Reading side-chain replacements in a minibinder for a DUF4355 protein

The target is a DUF4355 domain-containing protein, or possibly one domain of it: MAEETNTEVVETETVDNPETTEADKTFTQDELNHIVQERVQRAVAKAQKDAEDKIKQAQSEGERLAKLTKDERAKEEEAKRLADLEAREKAIAVKELRIETQSLLSDEGLPIEFLDVVMADTAESVKDNIASIRKVFDEAVEKRVNERLTQSKPRRGATAGAMSKAEIMAVQDANERQKLIAENLELFRKG

The starting minibinder, our first baseline, is: SSGFERFIRRLLRLLAGDNEPEARTLTRILRAGQEAIRTGEDERFLRDLRAEIRAERNPHFAETLAALYKVFVAGFRLIREAAAAQ

Modelled complex:
């Protein structure tokens, strides 16, 4: 049975709402108007509710997407900050190794101008490079002066001009300076 | 005008006038290295130096040449890096 609990005679469903075109209008000009108003109000209310539900769904989805994007941005920002910190720490480590390398060159009695040639990523590699340069340098100096070199006193060559003999005197902090001076005595004595 | 080029010139000055066989060999290799820097033919130079090290009969001098080889590898790297950075 149609639901006619509200004076909606069963014919409400047999009659297409638009005012019955026939005998039913005798019933209820006022009743038909009331029934139509109620159905129109129901249809409007349903349409409004459906529209509000769709709006709420769209707003909720937009808020969820915005939150995910914000969280993704926060993760990217943190990763960038961590990468920047790591890059700065690496740059500091390189600078510290460069300063240590200057000390190592001084300790070996090698000129500071060798710094860029010996620089490497690790202190171990730097030390290996310094040893290689020292071996070449010692070969060049030792063969040049010959074995007749007489012992000479060390000079304050560290502050002297940058001549080849003065540089030998200035940078030698190891026993190599004493050896180089002895091997280069004729250069110092002007032969 | 890199530190590497100054290093080579300094060694050549120390070797100047030295006619001993090892000094002549070092002088020749250092000058070939200067030419390799000028022409960009570092791989050929390194290959030739490697062959000289392999042929060297004096083990102490071979160690010196091997050390020189390492110095040139580092020096060519510096030159490439400086050119890239401009």
């Amino acid at each position: 049975m149609a639901e006619e609990t509200n004076t909606e005679v069963v014919e409400t469903e047999t009659v297409d709402n638009p005012e019955t075109t026939e005998a039913d209008k005798t019933f209820t000009q006022d009743e038909l108007n009331h029934i139509v108003q109620e159905r129109v109000q129901r249809a409007v209310a349903k349409a409004q509710k459906d529209a509000e539900d769709k709006i709420k769904q769209a707003q909720s989805e937009g808020e969820r997407l915005a939150k995910l994007t914000k969280d993704e941005r926060a993760k990217e920002e943190e990763a960038k900050r961590l990468a920047d910190l790591e890059a700065r720490e690496k740059a500091i480590a390189v600078k510290e190794l460069r300063i240590e390398t200057q000390s190592l060159l001084s300790d070996e009695g090698l000129p500071i101008e060798f710094l860029d040639v010996v620089m490497a990523d690790t202190a171990e590699s730097v030390k290996d490079n310094i040893a290689s340069i020292r071996k070449v340098f010692d070969e060049a100096v030792e063969k040049r002066v010959n074995e007749r070199l007489t012992q000479s006193k060390p000079r304050r060559g560290a502050t002297a001009g940058a001549m080849s003999k003065a540089e030998i005197m200035a940078v030698q902090d190891a026993n190599e300076r004493q050896k180089l001076i002895a091997e280069n005595l004729e250069l110092f004595r002007k032969g | 005008s890199s530190g590497f080029e100054r290093f080579i010139r300094r060694l050549l000055r120390l070797l100047a006038g030295d006619n001993e066989p090892e000094a002549r060999t070092l002088t020749r290799i250092l000058r070939a290295g200067q030419e390799a820097i000028r022409t960009g033919e570092d791989e050929r130079f390194l290959r030739d130096l490697r062959a000289e090290i392999r042929a060297e009969r004096n083990p102490h001098f071979a160690e010196t040449l091997a050390a020189l080889y390492k110095v040139f590898v580092a020096g060519f790297r510096l030159i490439r890096e400086a050119a890239a950075a401009q």

Every structure and binding effect described here is computed rather than measured.

What happens with A16E/E63S, given that binder A16 grazes target R144 from a loop and E63, on helix 4, forms a salt bridge with target K135? The pair is predicted to be neutral, so the baseline stays. E16 finds no steady partner and S63 only brushes K135, suggesting that the salt bridge is dispensable.

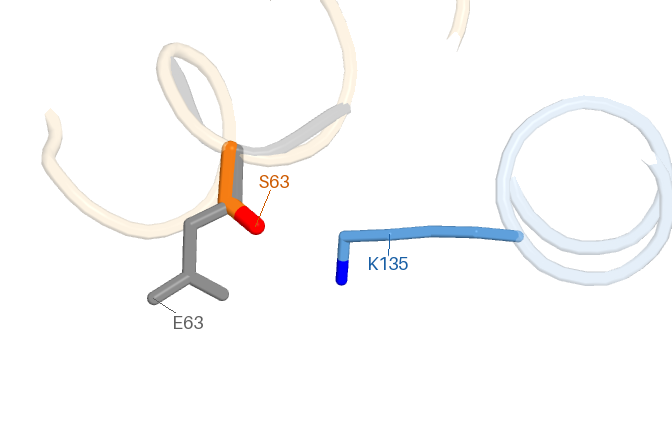
E63S near target K135, with the old binder laid onto the new pose, the old side chain gray, the new one orange and target residues blue. Here and below, any dashes link polar atoms that lie close in one sampled model; the text counts only contacts that most of the models share.

Binder T64, on helix 4, rests against target V136 and E139, so how does T64K fare? The calculation disfavors it, and the candidate cannot be placed reliably on the target. Lysine might pair with E139, but its long, charged side chain may fit poorly beside the nonpolar V136.

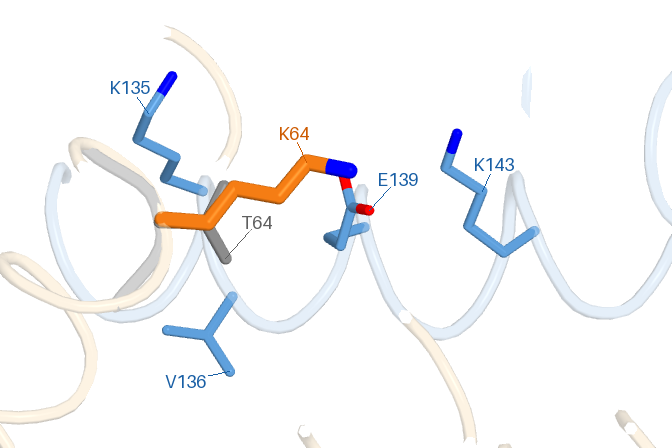
T64K laid onto the baseline pose, with target K135, V136, E139 and K143.

What about K70Y, at a helix 4 lysine that only skims target S132? This candidate is inferior by the score and has no dependable docked arrangement. So faint an original contact does not explain the loss.

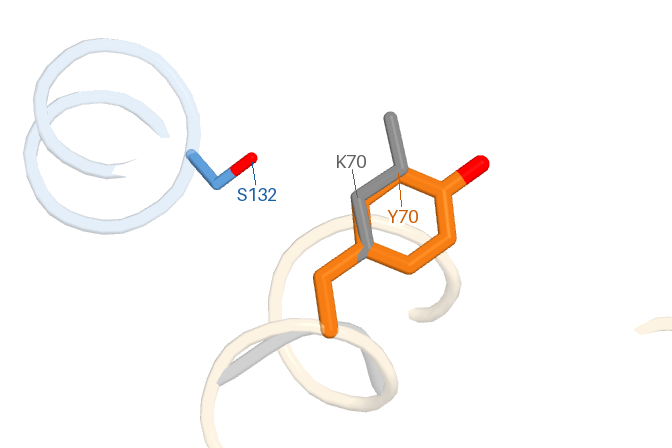
K70Y overlaid on the baseline pose beside target S132.

Does A16Q change anything where the binder's loop alanine grazes target R144? It is predicted to be neutral and is not kept. Q16 makes a backbone hydrogen bond with R144, and binder H60 gains a hydrogen bond to target E139, so additional modelled contacts need not mean a better design.

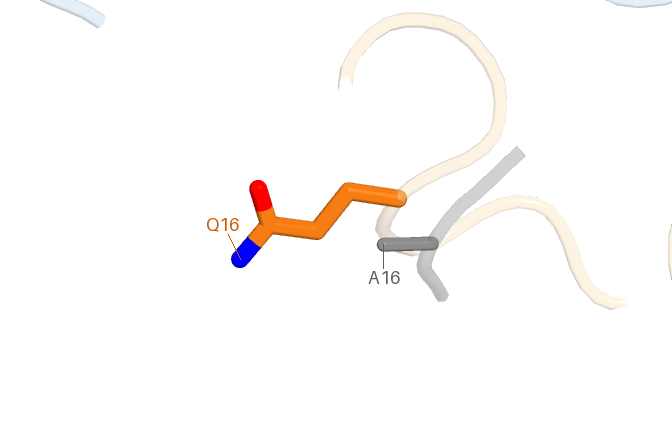
A16Q, with no target residue near enough to be drawn.

On helix 4, binder A67 sits against target S132, while R77 just reaches target M119. How does A67E/R77M compare with the baseline? It is predicted to be deleterious, and its placement is uncertain. Glutamate may crowd a spot that suits alanine, although neither replacement is tested alone.

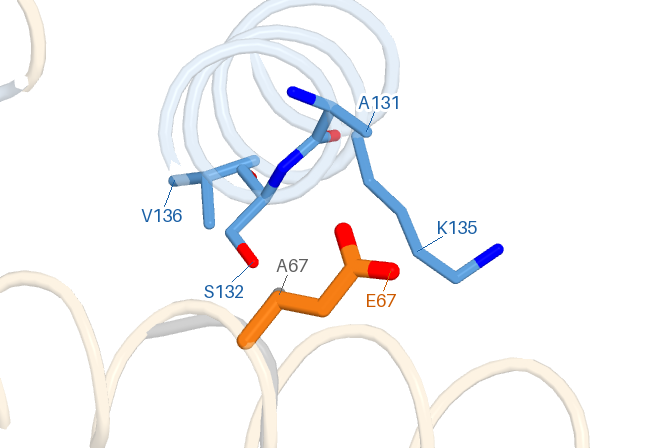
A67E on the baseline pose, with target A131, S132, K135 and V136.

What follows from F4N, which puts a small amide where a helix 1 ring meets target V117? The candidate is disfavored by the calculation, and no trustworthy complex emerges. A polar asparagine is probably a poor partner for valine's hydrocarbon side chain.

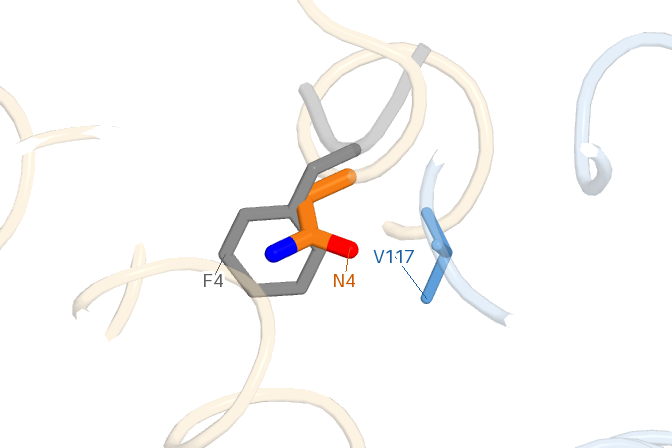
F4N superimposed on the baseline pose near target V117.

Binder L14, on helix 1, lies against target F137 and V141, and E63 still pairs with target K135. What does L14Y/E63Y do? It is inferior by the score, with no convincing position on the target. Tyrosine may be too bulky for the leucine's hydrophobic site, but E63Y could also contribute.

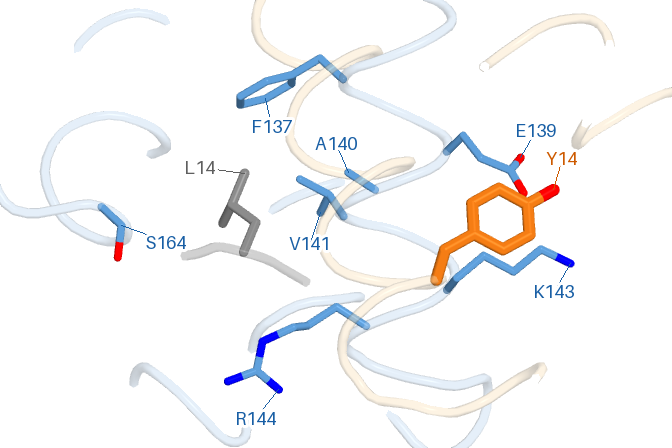
L14Y on the baseline pose, with target F137, E139, A140, V141, K143, R144 and S164.

And E63D, which shortens the binder's partner for target K135 while keeping its charge? The score is about level, leaving the starting design as the baseline. D63 still touches K135 but loses the salt bridge, which again appears to matter little.

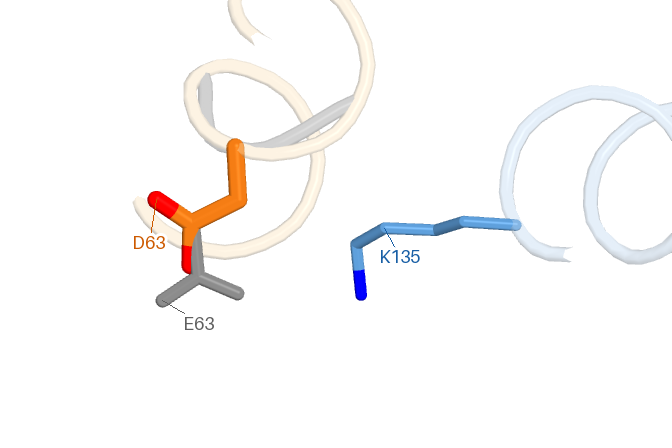
E63D and target K135, with the old binder laid onto the new pose.

Binder R10, on helix 1, contacts target P111, and the loop residue D18 lightly touches target K143 and R144. What comes of removing both charges with R10Y/D18V? The calculation strongly favors this candidate, which becomes the baseline. Y10 now lies against target F137, and V18 settles against target K143, R144 and E147.

Nearby, binder L14 trades target V141 for A140, binder L15 reaches K143, and binder E20 forms a salt bridge with that lysine, while binder L26 draws back from target E139. Aromatic contact, together with valine covering the hydrocarbon stems of charged side chains, plausibly explains the gain, though the credit cannot be divided.

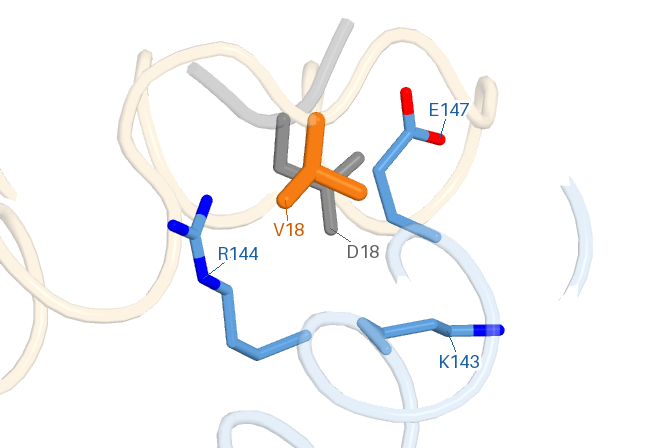
D18V with target K143, R144 and E147.

Does the branching of a side chain matter in L68I, where helix 4 meets target V136? The replacement is predicted to be neutral and is left behind. I68 keeps the contact, and binder L11 also meets V136 in this model. Either aliphatic shape seems adequate.

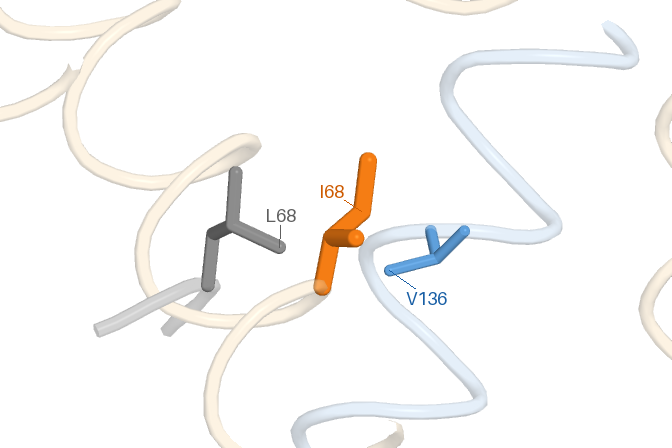
L68I beside target V136.

In the baseline, L11 on helix 1 leans on target F137, and A16 has a backbone hydrogen bond with target R144. Where does L11V/A16Y land? It is far inferior by the score and cannot be docked with confidence. Valine may fall short of F137, or tyrosine may crowd the loop. Position 16 accepts glutamate and glutamine in the starting design, which casts suspicion on L11V without settling the matter.

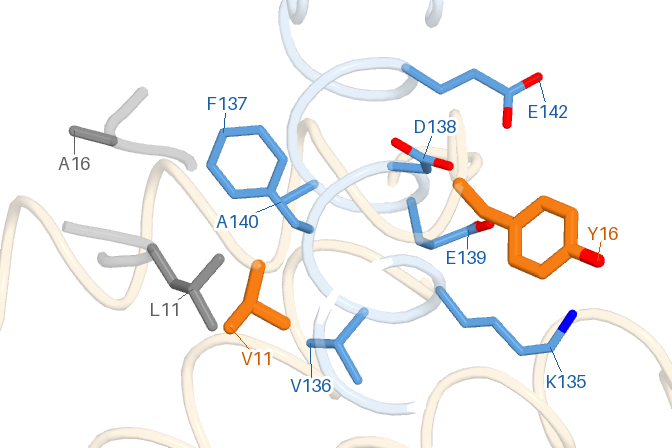
L11V/A16Y on the baseline pose, with target K135, V136, F137, D138, E139, A140 and E142.

What is the effect of A74N, at a helix 4 alanine in marginal contact with target V117? It is predicted to be beneficial and joins the baseline. N74 hydrogen bonds to the backbone of target V117 and M119, and both touches and hydrogen bonds to target N129. Binder R77 also gains a hydrogen bond to the M119 backbone. The amide likely satisfies polar groups along this target loop that a methyl group cannot.

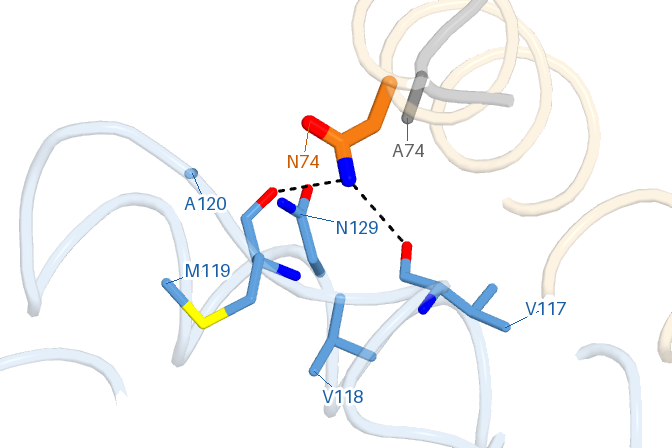
A74N among target V117, V118, M119, A120 and N129.

Binder L26, on helix 2, now only brushes target E139, while L68 remains against target V136. How is L26F/L68R judged? The pair is predicted to be strongly deleterious, leaving the geometry of the complex unresolved. Since leucine and isoleucine both serve at position 68, burying a charge against V136 is a likely cause, although L26F may share the blame.

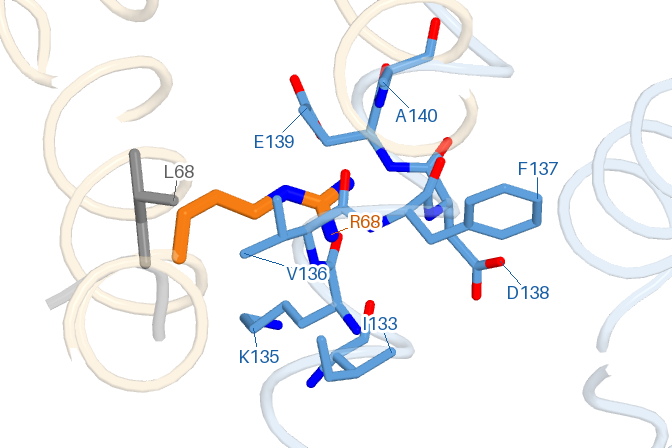
L68R on the baseline pose, with target I133, K135, V136, F137, D138, E139 and A140.

With binder F4 now making only glancing contact with target V117, what does F4L bring? This candidate is superior by the score and becomes the baseline. L4 sits against V117, binder R6 gains a salt bridge with target D116, and binder Y10 reaches target P111. Read alongside F4N, this suggests that the position needs a nonpolar side chain, with leucine letting helix 1 seat better than phenylalanine does.

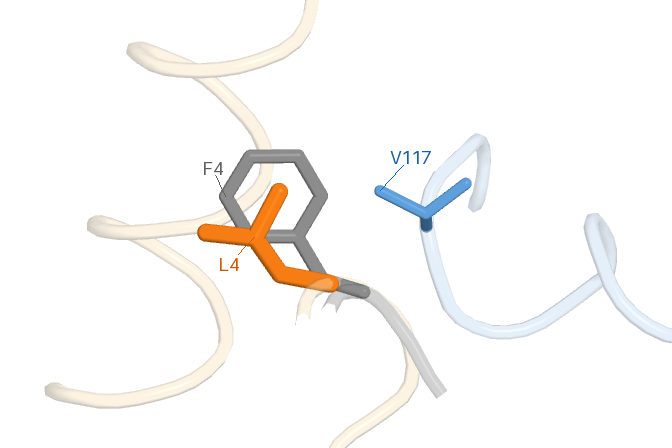
F4L next to target V117.

Binder H60, on helix 4, hydrogen bonds to target E139, so what happens with H60N? The calculation shows no real preference, and histidine stays. N60 only skims target K135 and E139. Binder T64 gains contact with target V136, binder E22 is no longer near the like charge of E139, and binder L78 loses target M119. These shifts may offset one another.

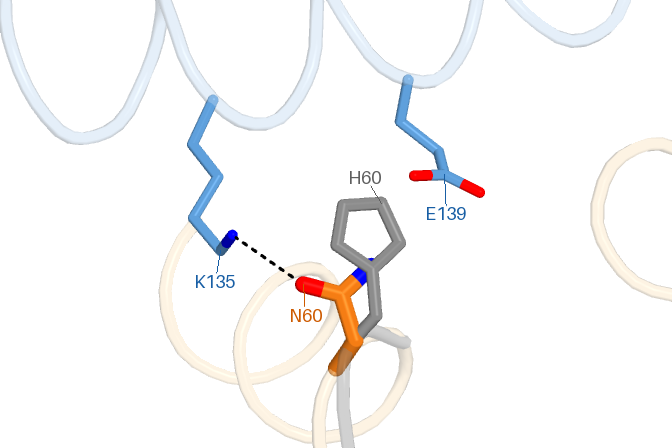
H60N with target K135 and E139.

The best design overall carries F4L/R10Y/D18V/A74N, is far superior to the start by the score, and has a confidently predicted interface. Its sequence is: SSGLERFIRYLLRLLAGVNEPEARTLTRILRAGQEAIRTGEDERFLRDLRAEIRAERNPHFAETLAALYKVFVNGFRLIREAAAAQ

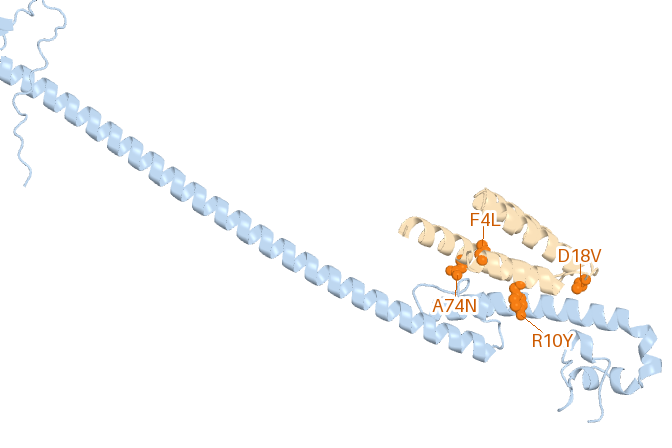
The whole final complex, with the target pale blue, the binder pale orange and the side chains that differ from the start as orange spheres.

Against this target, the predictions favor a hydrophobic face built from binder helices 1 and 4. On helix 1, that means leucine at position 4 for target V117, aromatic F7 and Y10 around target F114, and L11, L14 and L15 over target F137, A140 and V141. On helix 4, it means a small A67 by target S132, nonpolar V71 and L78 at target I133 and V117, and leucine or isoleucine at position 68 for target V136.

Around that face, the calculation favors asparagine at binder position 74 to hydrogen bond with the target loop's backbone and, together with Y10, valine at position 18 against target K143, R144 and E147. Binder positions 16, 60 and 63 tolerate some polar alternatives. The predictions argue against F4N, T64K and K70Y and, less certainly because the evidence comes from pairs, against charge at binder positions 67 and 68, a shorter side chain at 11 or a bulkier one at 14.